An antibody Fv against a PIN domain nuclease

A lysine stands on one helix of the target with acidic neighbours on either side, near stretches of hydrophobic surface. The target is a PIN domain nuclease from Capnocytophaga, possibly one domain of a larger protein, and the binder is an antibody Fv.

Target sequence: MIVIADSNIFFGSLIAPNGELASILKDKNMQFMAPDYIIEEVKDHLDTIKKKRKKDKTNRQILADLALLLKNITVVPLEDLSNKNIQKAFSIVKDIDEDDYPFIAMHLQYKHKIWSRDEDLIEGLTQKGYGHFFTSTEELKKHLYKKKK

Starting Fv: VH: DVQLQESGPSLVKPSQTLSLTCSVTGDLIIIDYWSWIRKFPGNRLEYMGYVFLKGTTFYNPSLKSRISITRDTSKNQYYLDLNSVTTEDTATYYCANHILKYWGQGTLVTVSA VL: DIVLTQSPATLSVTPGNSVSLSCRASQSIFKNLHWYQQKSHESPRLLIKYASKLLSGIPSRFSGSGSGTDFTLSINSVETEDFGMYFCQQDFSKLPTFGGGTKLEIK

Structure prediction before any mutation:
Amino acid sequence: MIVIADSNIFFGSLIAPNGELASILKDKNMQFMAPDYIIEEVKDHLDTIKKKRKKDKTNRQILADLALLLKNITVVPLEDLSNKNIQKAFSIVKDIDEDDYPFIAMHLQYKHKIWSRDEDLIEGLTQKGYGHFFTSTEELKKHLYKKKK
Amino acid sequence: DVQLQESGPSLVKPSQTLSLTCSVTGDLIIIDYWSWIRKFPGNRLEYMGYVFLKGTTFYNPSLKSRISITRDTSKNQYYLDLNSVTTEDTATYYCANHILKYWGQGTLVTVSA
Amino acid sequence: DIVLTQSPATLSVTPGNSVSLSCRASQSIFKNLHWYQQKSHESPRLLIKYASKLLSGIPSRFSGSGSGTDFTLSINSVETEDFGMYFCQQDFSKLPTFGGGTKLEIK
């Protein structure tokens, strides 16, 4: 099962490295993809990540943590996505949050579901008939339980 | 703040290898794309290539047989090697990050007999 | 390769006047067009990304517009510090390419 992880999965994993999101993201029975866009998203939100962490870390230490998370994740450059899928993704999502188009474009291109915690995005796309783009934390946990059997 | 600084020779003879170092502070080179760009006399800019996560690279096809971009994550440095240079490789060489937001100061390399 | 053609090559302006710089792509590049300023003896400075998104710390007199093949950088009320070279750059294709530049100089 290959899953596209959104930026908030990485934020939550960097804030709480022993939490549920981080545990799932690191699980060797999962295969994750993410657009290279998440690197800039993390860099743009370093102050927020540091503020929400229980234990202090420097920007450099948080970026090192991100590098470790990405070691076993397929990071896709946006230029590898087709122009047709990028344009379609932008048109689908621009009235909700245009900055989320990379995740939609990856779904259109690779057909893997998006693991997201952004309720506004999920609700907005569900109302447009695109709710099937997404998977949930609970669905991933069920998949991991079956894999251990 | 992210800072990049090029270092290396300013004069290289034809047929030799041009070797440059970029030293990065304020960011970790393991986590991003790290690029080389050059500016020719007459203000033409050319993207040369990058090194990225896990050491993967991309090179401008016009340079593919002559270029190597490598990194040393322990020194937080990355490198340009350009083989078999000619006078047409005379340019100012810049290192830069992924979105080309942070650039080094640039270093002029002259290829002359 | 995607060719970016900038015009004019040189633009002479009196401080206080407004200018527009053109960049045209040889094929559609969506909004993947970025604008840079380079003053003498300095590195390029990113002004605008994705055609119209002004970077933090760049004066609001700079703005960008366009999509597809035709793009414009506008400077409202040029100041003396704005003189120098301006480049467009695309990253829609795997290989980024740059325009030939527009020199903005004092009239």

All structures and outcomes here are computed predictions, and none is a measurement. Numbering runs sequentially along each chain, following no antibody scheme. Binder residues carry VH or VL, and all others belong to the target. Each trial is compared with the parent sequence, the best design up to that point.

What does VH L28V do in CDR-H1, where the leucine rests against R60, L63 and A64? It is predicted to weaken binding. The variant has no reliable pose, so its contacts are unknown, but the shorter, β-branched valine probably covers less of this helix.

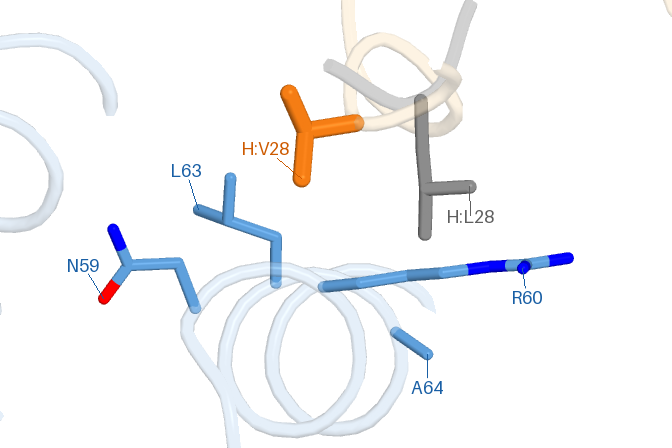
VH L28V beside R60, L63 and A64, with the old side chain gray, the new one orange and target residues blue. The close-ups each come from a single predicted structure, whose polar contacts are dashed; the text follows the consensus of the predictions, so the two can differ.

VL K94, in CDR-L3, forms a salt bridge with D80, so what follows from VL K94E? The design ranks lower, and its placement is uncertain. Reversing the charge would turn an attraction to D80 into repulsion.

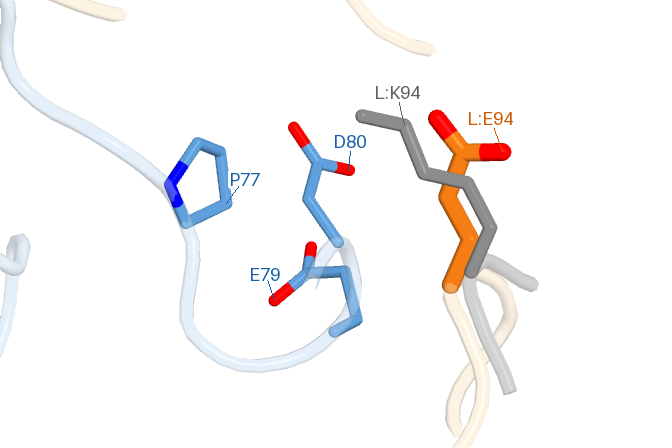
VL K94E with P77, E79 and D80.

How does VL F30R fare in CDR-L1, where the ring lies against I86, Q87 and F90? Binding is predicted to weaken greatly. No dependable pose emerges, but a flexible, charged arginine seems a poor substitute for a flat ring on this largely nonpolar patch.

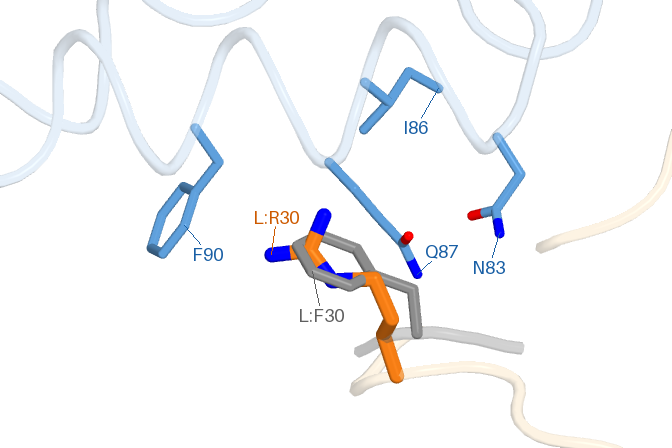
VL F30R with N83, I86, Q87 and F90.

VL S93, in CDR-L3, only grazes E79. What happens with VL S93Y? It ranks far lower. The complex cannot be modelled with confidence; perhaps a large ring crowds the loop or the target.

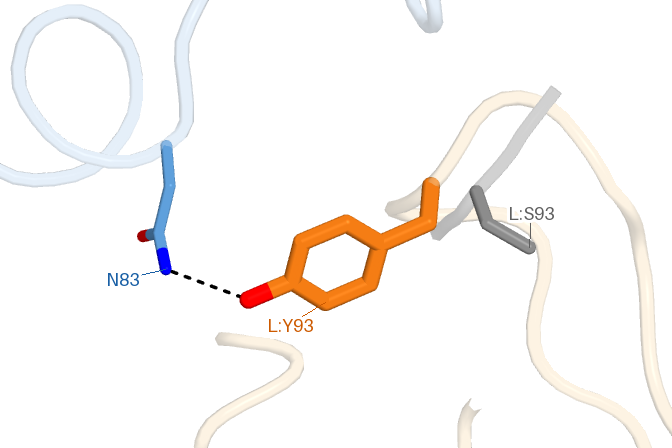
VL S93Y near N83.

And VL S93F, at the same serine with its light touch on E79? This also ranks lower, though by less, again without a settled pose. Two rings faring poorly suggests that bulk is the shared difficulty, while the extra cost of the hydroxyl is unexplained.

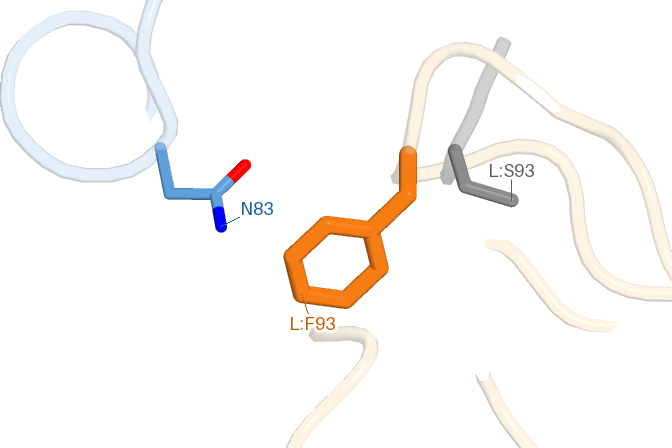
VL S93F near N83.

What about VH I31Y, at a CDR-H1 isoleucine that sits against L66 and A67? The prediction is much weaker binding. Its contacts cannot be assigned, but tyrosine may be too long for a spot where a compact side chain meets the helix.

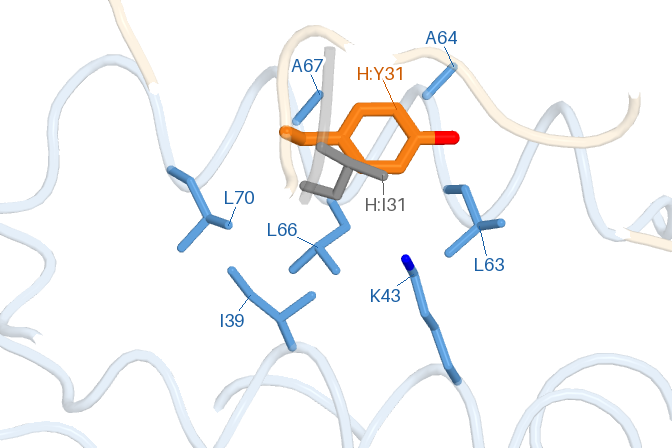
VH I31Y with I39, K43, L63, L66, A67 and L70.

Returning to the leucine against R60, L63 and A64, where does VH L28R rank? Far below the parent sequence, and with no trustworthy pose. Arginine would bring charge to a hydrophobic contact and might also repel R60.

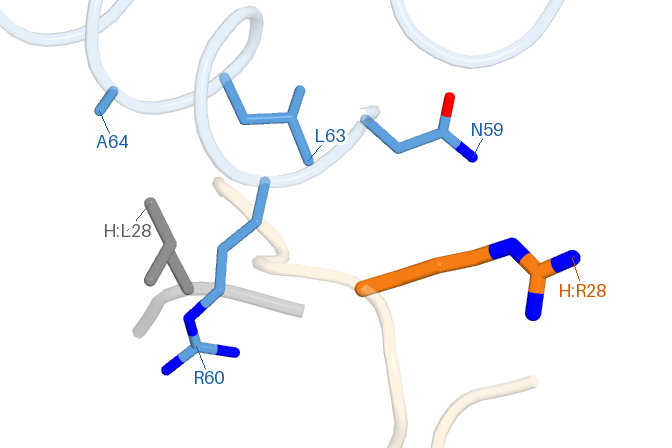
VH L28R, laid onto the parent's pose, with R60, L63 and A64.

What of the opposite charge, VH L28D, at that leucine beside R60, L63 and A64? It is predicted to weaken binding, less severely than arginine, and the pose is again unresolved. Any attraction to R60 apparently fails to repay the lost packing. All three replacements point to a need for leucine's size and nonpolar shape.

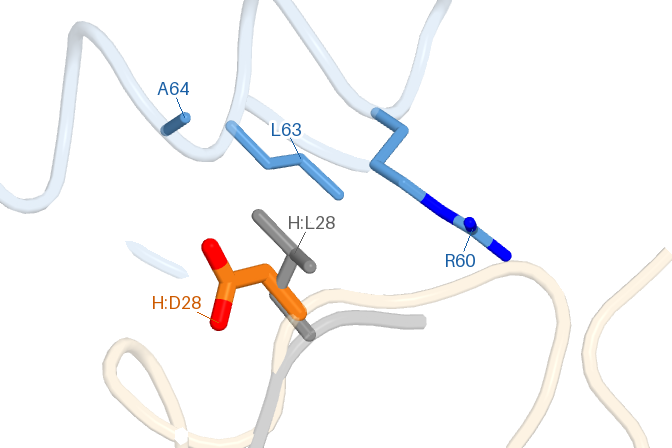
VH L28D with R60, L63 and A64.

VH D27, in CDR-H1, makes a salt bridge with K43. How does VH D27Q compare? It ranks far lower, with no secure placement on the target. Glutamine can form hydrogen bonds but is neutral, so the lost charge pairing is the likely cost.

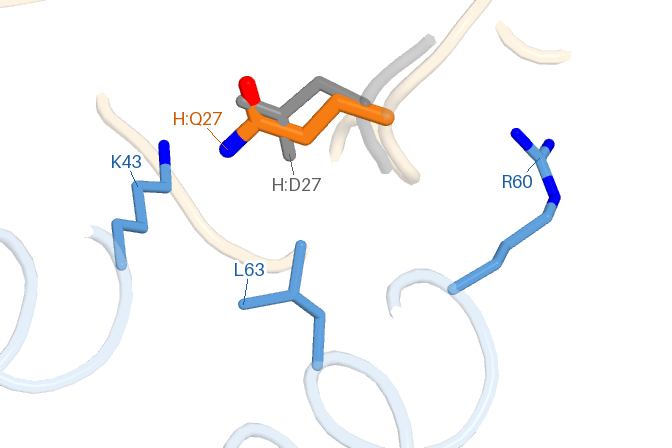
VH D27Q, laid onto the parent's pose, with K43, R60 and L63.

VH D32, in the same loop, also pairs with K43, while lying close to the like charge of E40. Which way does VH D32T go? Predicted binding falls steeply. No firm pose shows why, but the attraction to K43 seems to outweigh any repulsion from E40.

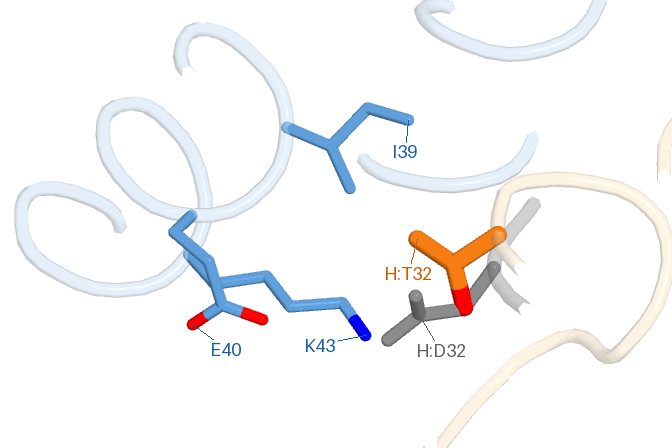
VH D32T, laid onto the parent's pose, with I39, E40 and K43.

What does VH G26V do to a CDR-H1 glycine that has no steady contact with the target? The variant ranks far lower and gives no convincing pose. Contacts do not explain this. Glycine allows backbone angles that valine resists, and the loop may need them to position VH D27 and VH L28.

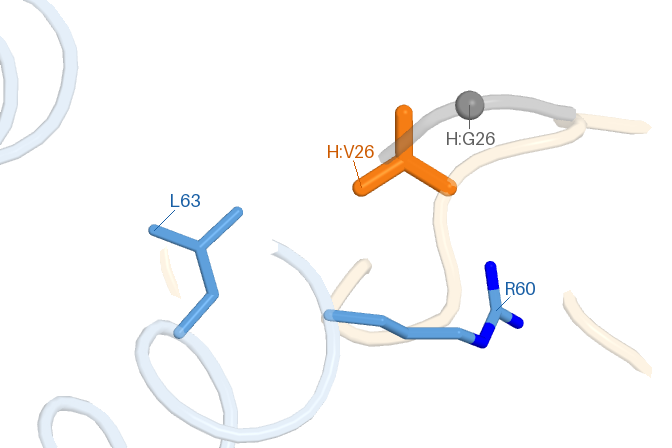
VH G26V, laid onto the parent's pose, with R60 and L63.

In CDR-H2, VH L53 leans on L70 and V75. What comes of VH L53H? Weaker binding is predicted. The new contacts are uncertain, but a polar imidazole plausibly suits these two aliphatic partners less well than leucine.

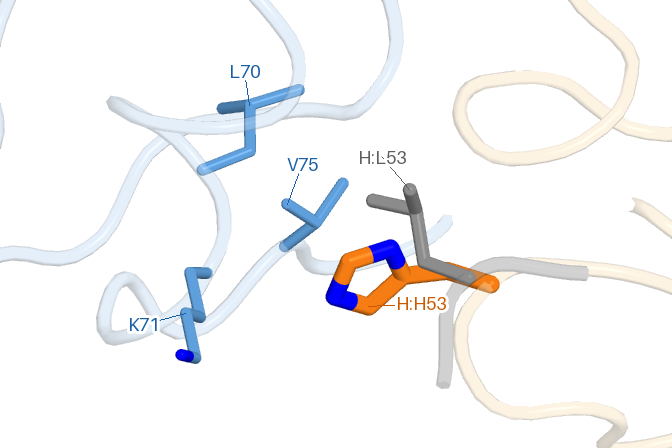
VH L53H with L70, K71 and V75.

VL K31, in CDR-L1, makes no lasting contact with the target. What does VL K31R bring? It is predicted to strengthen binding, and the variant becomes the parent sequence. The arginine lies against F90 and forms a salt bridge with E98, probably because its longer reach and flat guanidinium group serve both ring and acid. The gain comes even though VH K54 stops resting against K71 and VL K94 loses its salt bridge with D80.

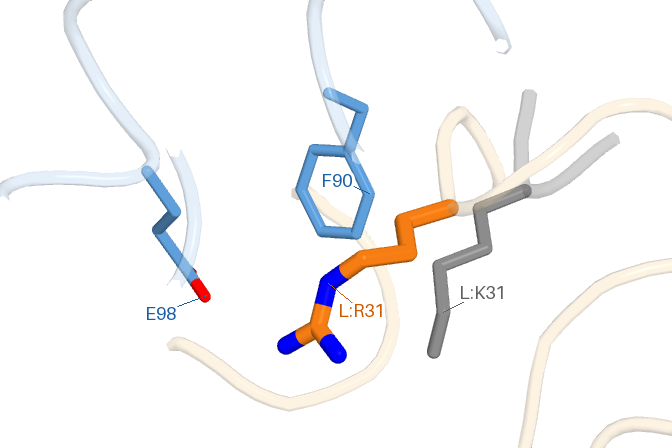
VL K31R with F90 and E98.

With that arginine touching F90 and paired with E98, what is the effect of VL R31Y? The design ranks far lower. Tyrosine keeps the F90 contact but loses the salt bridge. Elsewhere, VH Y50 gains a hydrogen bond to E79 and VL K94 regains D80, while VL K49 loses a salt bridge with E40. These shifts complicate the reading, but the lysine and tyrosine results together suggest that the position favors both positive charge and contact with F90.

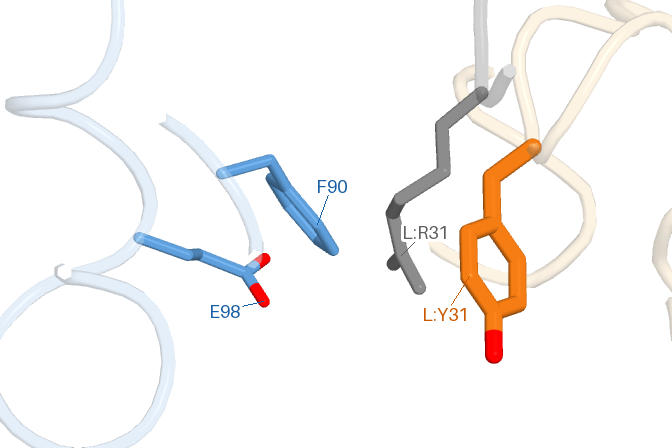
VL R31Y with F90 and E98.

VL F92, in CDR-L3, rests against N83. How does VL F92R turn out? It is predicted to strengthen binding greatly and is carried forward alongside VL K31R. The arginine forms hydrogen bonds to N83 and to the backbone of L81. Where this target loop meets a helix, polar groups seem to be available that a phenyl ring cannot satisfy. The same substitution ranked far lower at VL F30, whose partners are mostly hydrophobic.

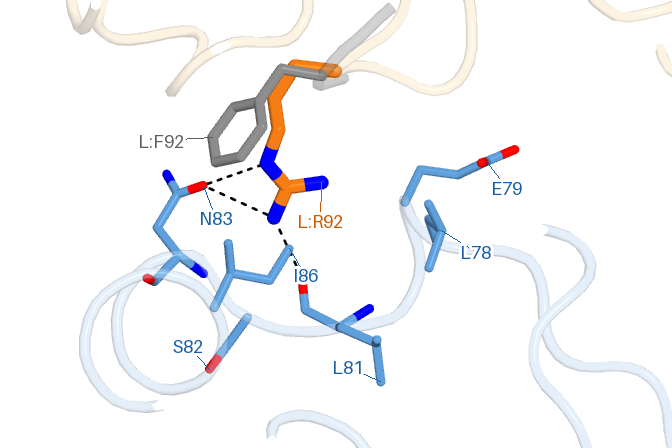
VL F92R with L78, E79, L81, S82, N83 and I86.

What about the neighbouring change VL D91N, at an aspartate with no steady target contact? The ranking is essentially unchanged, and the parent sequence stays. Asparagine makes no steady contact either, so the charge here appears to matter little.

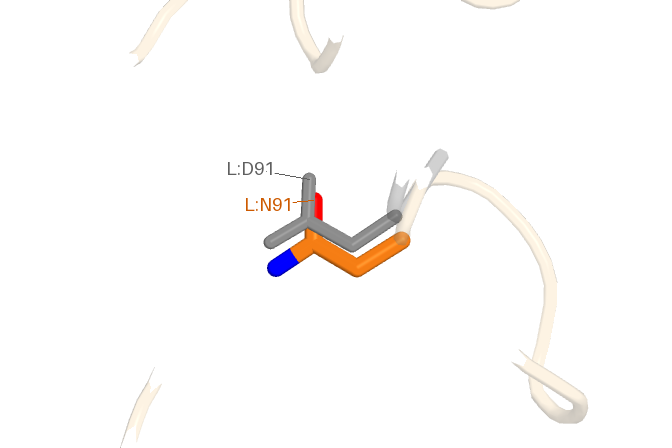
VL D91N, with no target residue close enough to draw.

VL L55, in CDR-L2, likewise has no regular partner on the target. What does VL L55I do? Predicted binding stays about level, and the change is not kept. Isoleucine also stays clear of the target, which probably leaves this conservative swap little to affect.

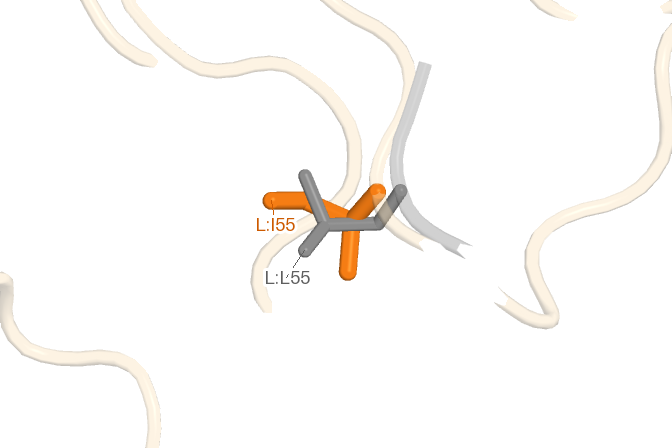
VL L55I, with no target residue near enough to show.

The best design overall carries VL K31R + VL F92R. It ranks far higher than the starting Fv, and its interface is modelled with confidence.

Final Fv: VH: DVQLQESGPSLVKPSQTLSLTCSVTGDLIIIDYWSWIRKFPGNRLEYMGYVFLKGTTFYNPSLKSRISITRDTSKNQYYLDLNSVTTEDTATYYCANHILKYWGQGTLVTVSA VL: DIVLTQSPATLSVTPGNSVSLSCRASQSIFRNLHWYQQKSHESPRLLIKYASKLLSGIPSRFSGSGSGTDFTLSINSVETEDFGMYFCQQDRSKLPTFGGGTKLEIK

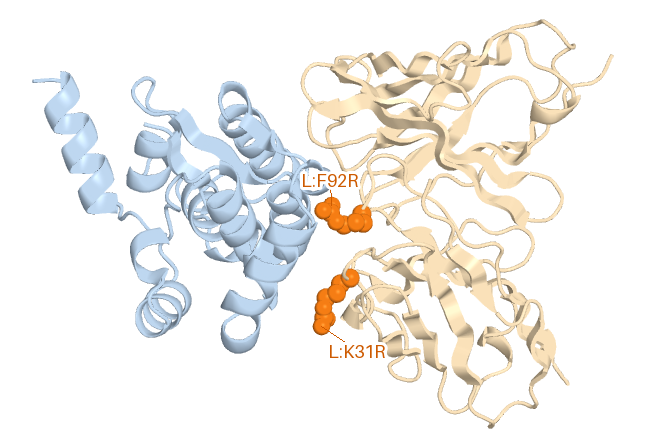
The whole final complex, with the target pale blue, the binder pale orange and the side chains that differ from the start as orange spheres.

So what does this target want from a binder? The predictions favor aspartates at VH 27 and VH 32, both paired with K43. They favor aliphatic side chains nearby: VH L28 against L63 and A64, VH I31 against L63 and A67, and VH L53 against V75. On the light chain, they favor the ring of VL F30 among I86, F90 and Y101, and arginine at VL 92 for hydrogen bonds to L81 and N83. Arginine is also preferred at VL 31, where it keeps its F90 contact in the final model, although the E98 salt bridge no longer appears.

Other modelled contacts go untested. VH Y33 hydrogen-bonds to D36, VH F52 covers I39 and V75, and VH I99 and VL Y50 meet E40. VL K49 pairs with E40 and D44, and VL K53 with D99.

The predictions disfavor charged or polar replacements on the hydrophobic patches, a shorter side chain at VH 28, and neutralizing either partner of K43. They also argue against tyrosine at VH 31 or VL 31, aromatic bulk at VL 93, an acid at VL 94, and valine in place of VH G26, a glycine that seems to matter without any steady contact of its own.